Side-chain swaps in a minibinder against an archaeal ABM domain-containing protein

The binder covers a largely nonpolar surface on its target, an ABM domain-containing protein from Archaea: a helical stretch rich in glycine and alanine, and the proline-bearing loop after it. All structures and binding effects described here come from computation, and none has been measured.

Target sequence: MRLTYIEIVKQKVISSRPLGKSMYCRVNHIQFEASKGDEIMELLESKRATMEALPGIQSICTIVTGEGEITSFAVYDTKDNFDAAAAEVGKIMGGFAAYFTAPPVSKEGPAIFNL

Starting binder, 94 residues: SEEDYLEWILYFEDMKDLKKIFDVFAEAKKEGKTSEKNLNFFFEFLKYYIKYVELSKKDAEILKKLIKEAVKSGVLTKEQGEELERLVDEKMNQ

Backbone model:
Amino acid sequence: MRLTYIEIVKQKVISSRPLGKSMYCRVNHIQFEASKGDEIMELLESKRATMEALPGIQSICTIVTGEGEITSFAVYDTKDNFDAAAAEVGKIMGGFAAYFTAPPVSKEGPAIFNL
Amino acid sequence: SEEDYLEWILYFEDMKDLKKIFDVFAEAKKEGKTSEKNLNFFFEFLKYYIKYVELSKKDAEILKKLIKEAVKSGVLTKEQGEELERLVDEKMNQ
């Protein structure tokens, strides 16, 4: 009985300290017509204020990862805010849809190391 | 891949959001900004959408109207529009 109580307390402390406050991230790989790079950069800039208003957004970095390919990495302060932002992210991504030559490839997960 | 389409579809389960995608492609077509690859992506996306998203009778009628408009604007070919409407009808008869 004493060991069971202690283990329950340790589990709550361990699970609530680091994991409960972990940032949550999304990476998107986007393929587009290679000649449209300048248009995509202009569209990204036009969406700056909208992206800055996303719940809990901490940073968005978009890089060129190949001919006709960009990769975007977004960091949210919590999983809850990541989830709350999902509908607006879909609307933003929908604004880019006519540039896509393939569906976006997305991965998501908790951050395990930040500087 | 089929998984990539499925993840993309989750953003547009609400018909209002899907309608906005039709509007984006229609405007892009009008402005001469679409390519064969863009439009083929959209056609494939719609095929997977119809296959996997639950459609009410109301939403199915809305989608068929959007498909007809996309054919009229040149976003979809006549043949593509006919195929998509057939898939909607088949889904509603399951």

The binder meets this surface with its first three helices and the loop between helices 2 and 3. Each candidate is made from the working design, the best so far, and compared with it.

The first candidate, K20F in helix 2, is predicted to be beneficial. Binder Lys20 sits near another positive charge, target Lys91, whereas phenylalanine rests against that lysine and target Gly94. The swap probably relieves repulsion and covers backbone that glycine leaves exposed. Phe20 enters the working design.

Pairing F41L in helix 3 with D89E in helix 5 lowers predicted affinity. Binder Phe41 lies along target Phe100, Thr101, Ala102 and Pro103; leucine keeps only Thr101, and the binder sits differently. Binder position 89 makes no lasting contact with either side chain, so the lost ring is the likelier cause, though this pair cannot establish that. Neither swap is kept.

S1D at the amino terminus and F25V in helix 2 are together predicted to be strongly deleterious. Binder Ser1 only grazes target Pro103, while binder Phe25 covers target Ala97 and Ala98. Valine may be too short to reach them, but the candidate cannot be placed reliably and the two effects are not separable. Both swaps are dropped.

With F25Y alone, predicted affinity is higher. The ring still covers target Ala97 and Ala98, and tyrosine adds a hydrogen bond to the Ala97 backbone. Gaining a polar anchor without giving up packing plausibly accounts for the benefit. Tyr25 is carried forward.

F20W is predicted to be neutral. Tryptophan retains the contacts with target Lys91 and Gly94 and extends to Gly95, while binder Asp4 picks up target Val105. Phenylalanine seems to supply what this site rewards already, and it stays.

For D4K in helix 1, predicted affinity is much lower. Binder Asp4 lies against target Pro103, and with lysine there is no dependable binding arrangement. The charge reversal may be responsible, although the proline contact does not explain it. Asp4 remains.

D4L, at the same position, is predicted to be deleterious. Leucine touches target Val105 as well as Pro103. Elsewhere, binder Tyr11 trades target Val89 for Met93, binder Lys37 meets target Glu33, and binder Phe12 leaves target Gly94. Since both lysine and leucine fare worse than aspartate, a small acidic residue may matter more here than added nonpolar contact. The working design is unchanged.

Combining W8F and Y11R, both in helix 1, raises predicted affinity. The smaller ring at binder position 8 holds target Phe100 and Pro104 but releases Met93. Binder Arg11 gives up tyrosine's contacts with target Val89 and Gly90 and approaches the like-charged target Arg26, and binder Phe41 loses target Thr101. These contacts do not explain the gain. Both swaps go forward.

F8A is predicted to be highly deleterious. Binder Phe8 rests on target Phe100 and Pro104, and the alanine version has no reliable placement. A methyl group presumably cannot fill the space between these nonpolar residues as either aromatic side chain does. Phe8 is retained.

With Y5D in helix 1, predicted affinity falls sharply. Binder Tyr5 leans on target Pro103, a common pairing of aromatic and proline rings. Aspartate likely removes that packing and brings a charge to a nonpolar spot, though the modelled complex is too uncertain to show it. Tyr5 stays.

The swap R11Y is predicted to be beneficial. It removes the positive charge near target Arg26 and restores contact with target Val89 and Gly90. Binder Asp4 also gains target Val105, and binder Phe8 gains target Ala97. This candidate becomes the working design. It differs only by W8F from the design that preceded the W8F and Y11R pair, so that pair's predicted gain can be assigned to Phe8.

N38G in helix 3 gives much lower predicted affinity. Binder Asn38 hydrogen bonds to the backbone of target Ala98, Tyr99 and Phe100, whereas glycine merely brushes Phe100 and Thr101. Binder Phe41 regains target Thr101, but binder Phe8 loses target Ala97 and binder Lys33 loses its backbone hydrogen bond to target Lys36. The missing amide is the probable cause, and glycine may also loosen the helix. Asn38 is kept.

Together, E3D in helix 1 and K37N in helix 3 are predicted to be beneficial. Neither acid at binder position 3 touches the target consistently. Binder Asn37 keeps lysine's contact with target Thr101 and adds a hydrogen bond to target Glu33. Binder Ser35 also settles against that glutamate, and binder Phe41 against target Thr101. The new bond is a plausible reason, but neither swap is tested alone. Both join the working design.

For S35R, in the loop before helix 3, predicted affinity is far lower. Serine's hydrogen bond to target Glu33 becomes a salt bridge, which looks favorable in isolation. However, binder Ile21 moves from target Gly94 to Ala97, and the helix 1 rings rearrange their contacts around target Gly90 and Met93. The long arginine may be accommodated at the expense of the wider fit. Ser35 remains.

D4L combined with the loop swap K33E is predicted to be strongly deleterious. The binder adopts another orientation, in which its residue 4 leaves target Pro103 and Val105. The backbone of binder residue 33 now bonds to the backbone of target Ala98 in place of target Lys36. D4L is unfavorable in an earlier design too, so the share due to K33E is unclear. Neither is adopted.

F41L on its own lowers predicted affinity greatly. Leucine only skims the target stretch from Phe100 to Pro103 that phenylalanine covers, and the binder again shifts. Both candidates with this swap are consistent with the loop needing a broad, flat ring. Phe41 stays.

Y25R is predicted to be severely deleterious. Binder Tyr25 covers target Ala97 and Ala98 and bonds to the backbone, while the arginine candidate finds no convincing placement. Arginine can donate hydrogen bonds, but its flexible, charged side chain probably suits the alanine patch poorly. The swap is discarded.

The best design overall carries E3D, W8F, K20F, F25Y and K37N. Its predicted affinity is much higher than that of the start, and its interface is modelled with confidence.

Final binder: SEDDYLEFILYFEDMKDLKFIFDVYAEAKKEGKTSENNLNFFFEFLKYYIKYVELSKKDAEILKKLIKEAVKSGVLTKEQGEELERLVDEKMNQ

The candidates above are shown here in order, followed by the complex.

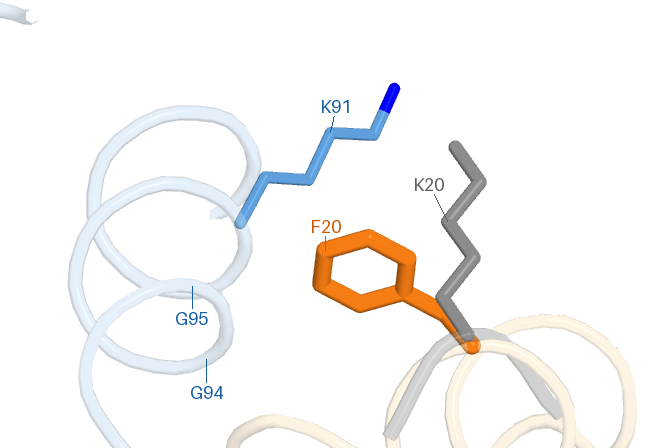
K20F with target Lys91, Gly94 and Gly95, showing the old side chain in gray, the new one in orange and target residues in blue. The close-ups each come from a single predicted structure, whose polar contacts are dashed; some don't hold up in repeat predictions, and the text doesn't count them.



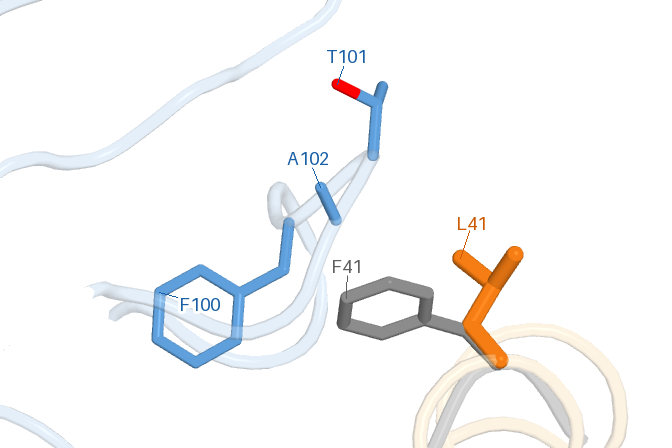
F41L with target Phe100, Thr101 and Ala102, the old binder laid onto the new pose.



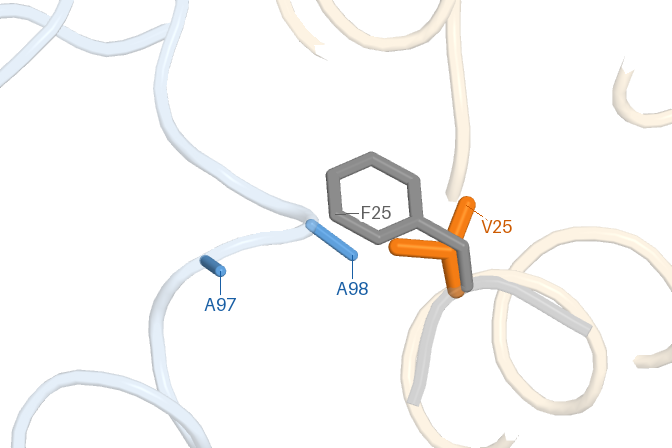
F25V laid onto the earlier pose, with target Ala97 and Ala98.



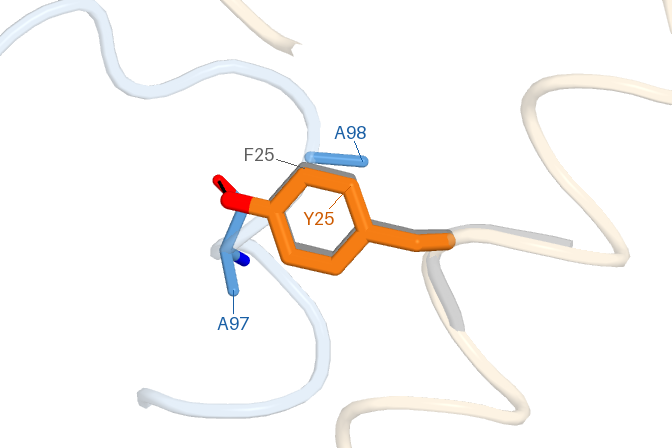
F25Y with target Ala97 and Ala98.



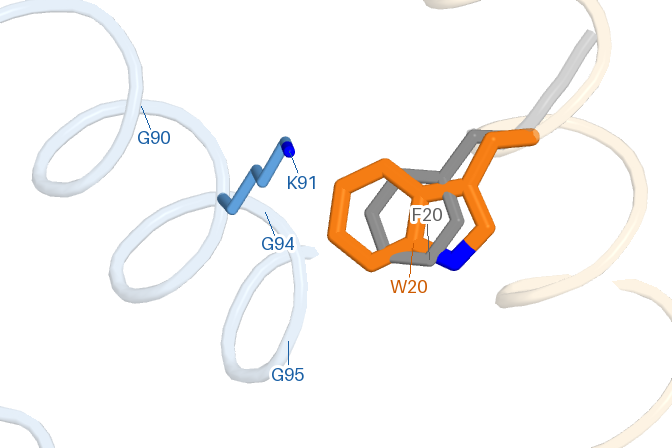
F20W with target Gly90, Lys91, Gly94 and Gly95.



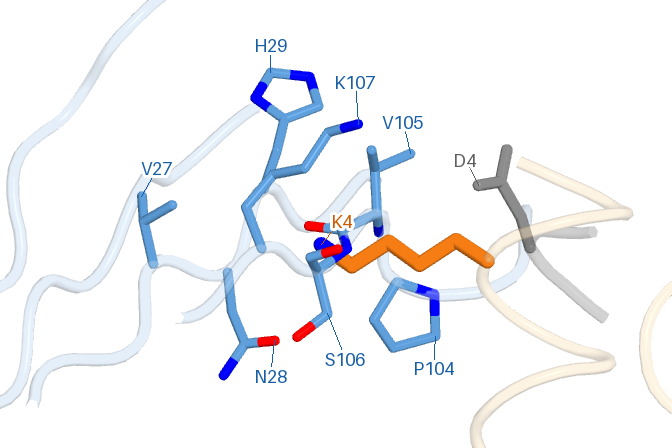
D4K laid onto the earlier pose, with target His29, Val105 and Lys107.



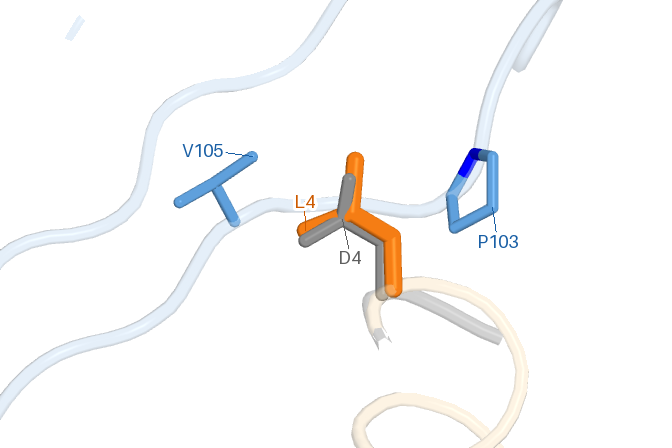
D4L with target Pro103 and Val105.



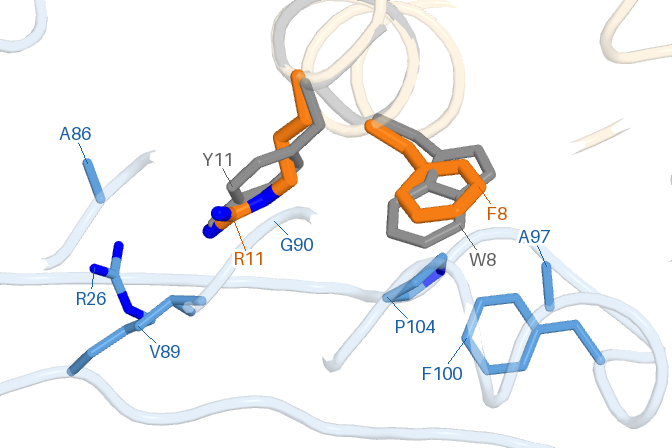
W8F and Y11R with target Arg26, Val89, Phe100 and Pro104.



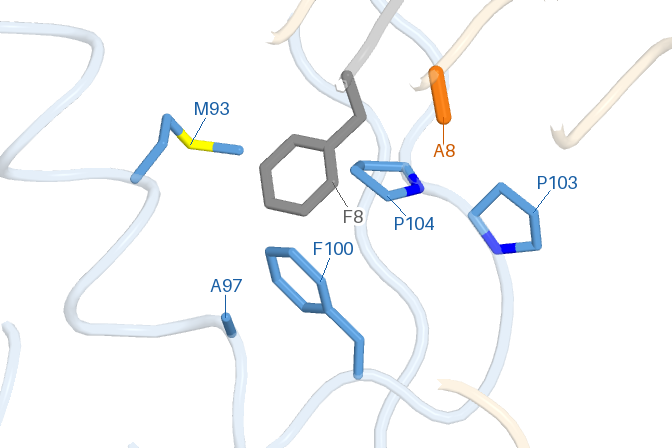
F8A with target Met93, Phe100 and Pro104.



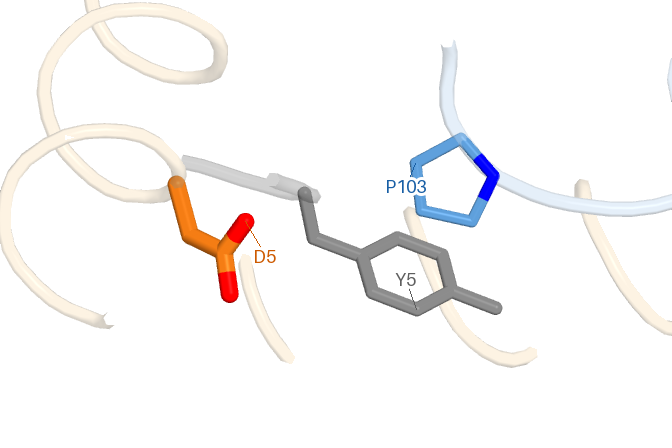
Y5D laid onto the earlier pose, with target Pro103.



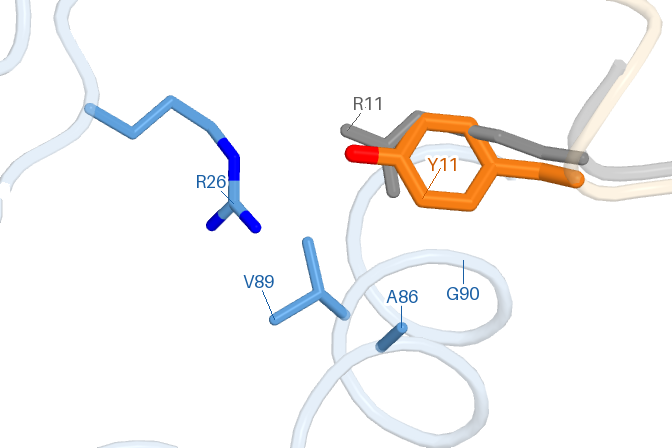
R11Y with target Arg26, Val89 and Gly90.



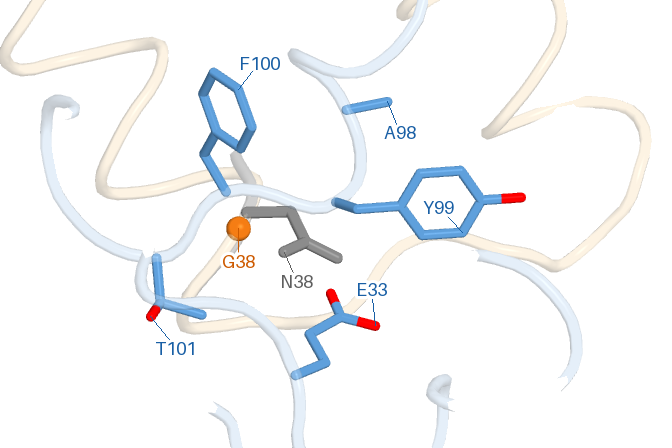
N38G with target Ala98, Tyr99, Phe100 and Thr101.



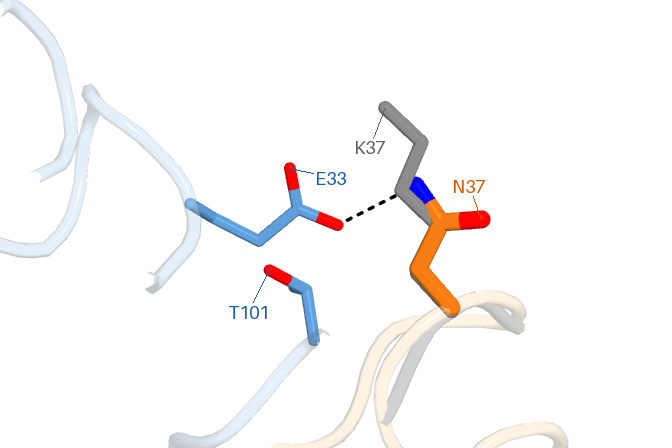
K37N with target Glu33 and Thr101.



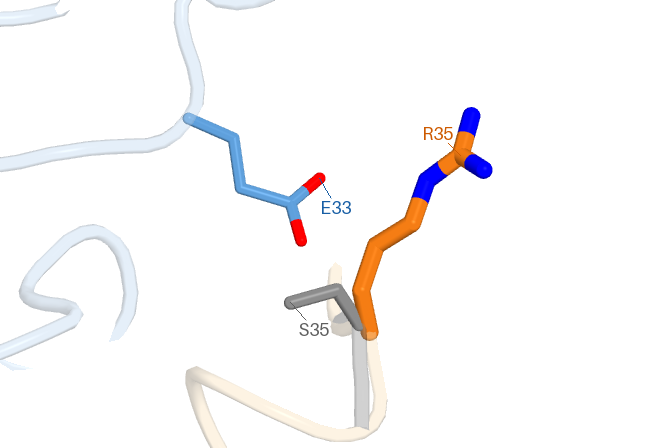
S35R with target Glu33.



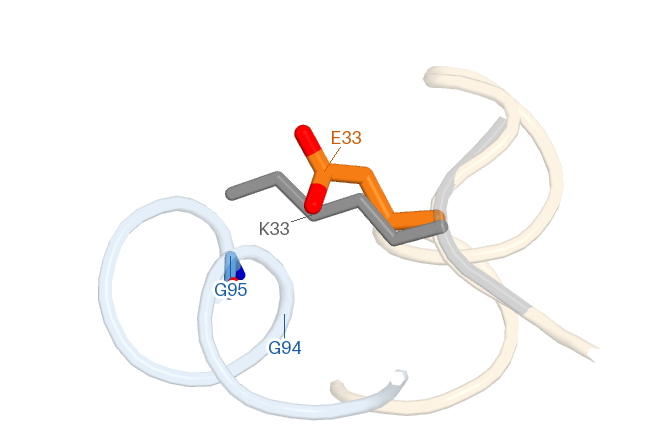
K33E with target Gly94 and Gly95, the old binder laid onto the new pose.



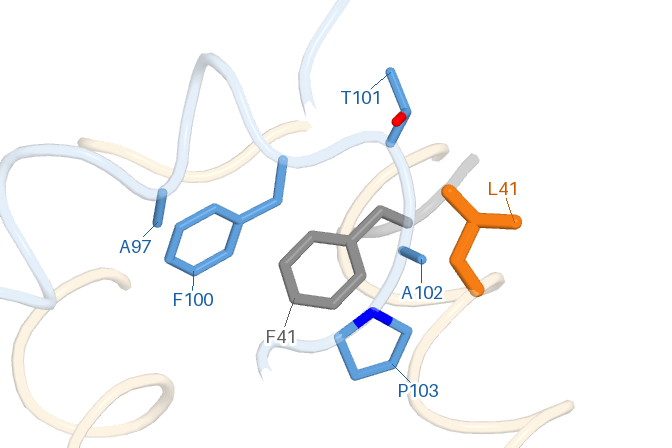
F41L with target Phe100 through Pro103.



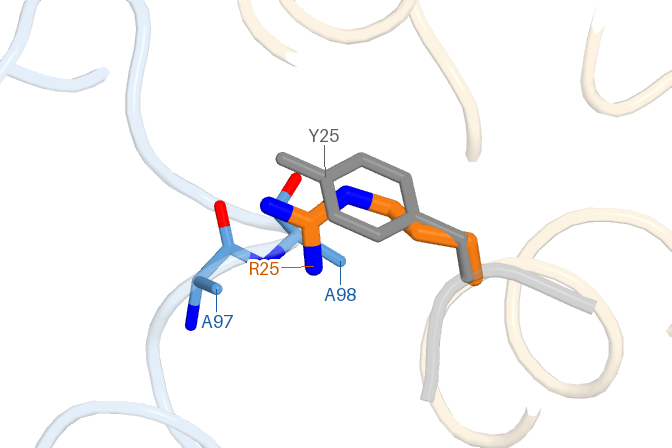
Y25R laid onto the earlier pose, with target Ala97 and Ala98.



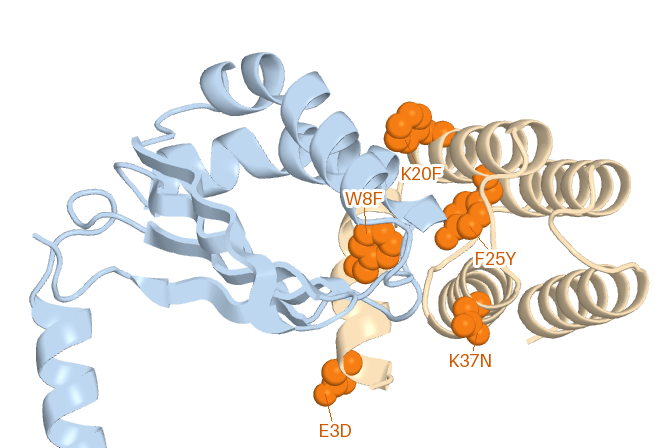
The final complex, with the target pale blue, the binder pale orange and side chains that differ from the start as orange spheres.

The predictions favor a binder that covers this target with aromatic rings. Binder Tyr5, Phe8 and Phe41 engage the target loop from Phe100 to Pro104, with phenylalanine preferred to tryptophan at position 8. Binder Tyr11, Tyr25 and either phenylalanine or tryptophan at 20 cover the target's helical stretch. Hydrogen bonds complete the fit: binder Tyr25 and Asn38 reach the target backbone, and the short binder residues Ser35 and Asn37 meet target Glu33. Aspartate is the preferred residue of those tried at binder position 4. The predictions disfavor replacing the rings with smaller nonaromatic groups, removing the amide at binder position 38, and putting a positive side chain at binder position 4, 11, 20, 25 or 35, even where it forms a salt bridge.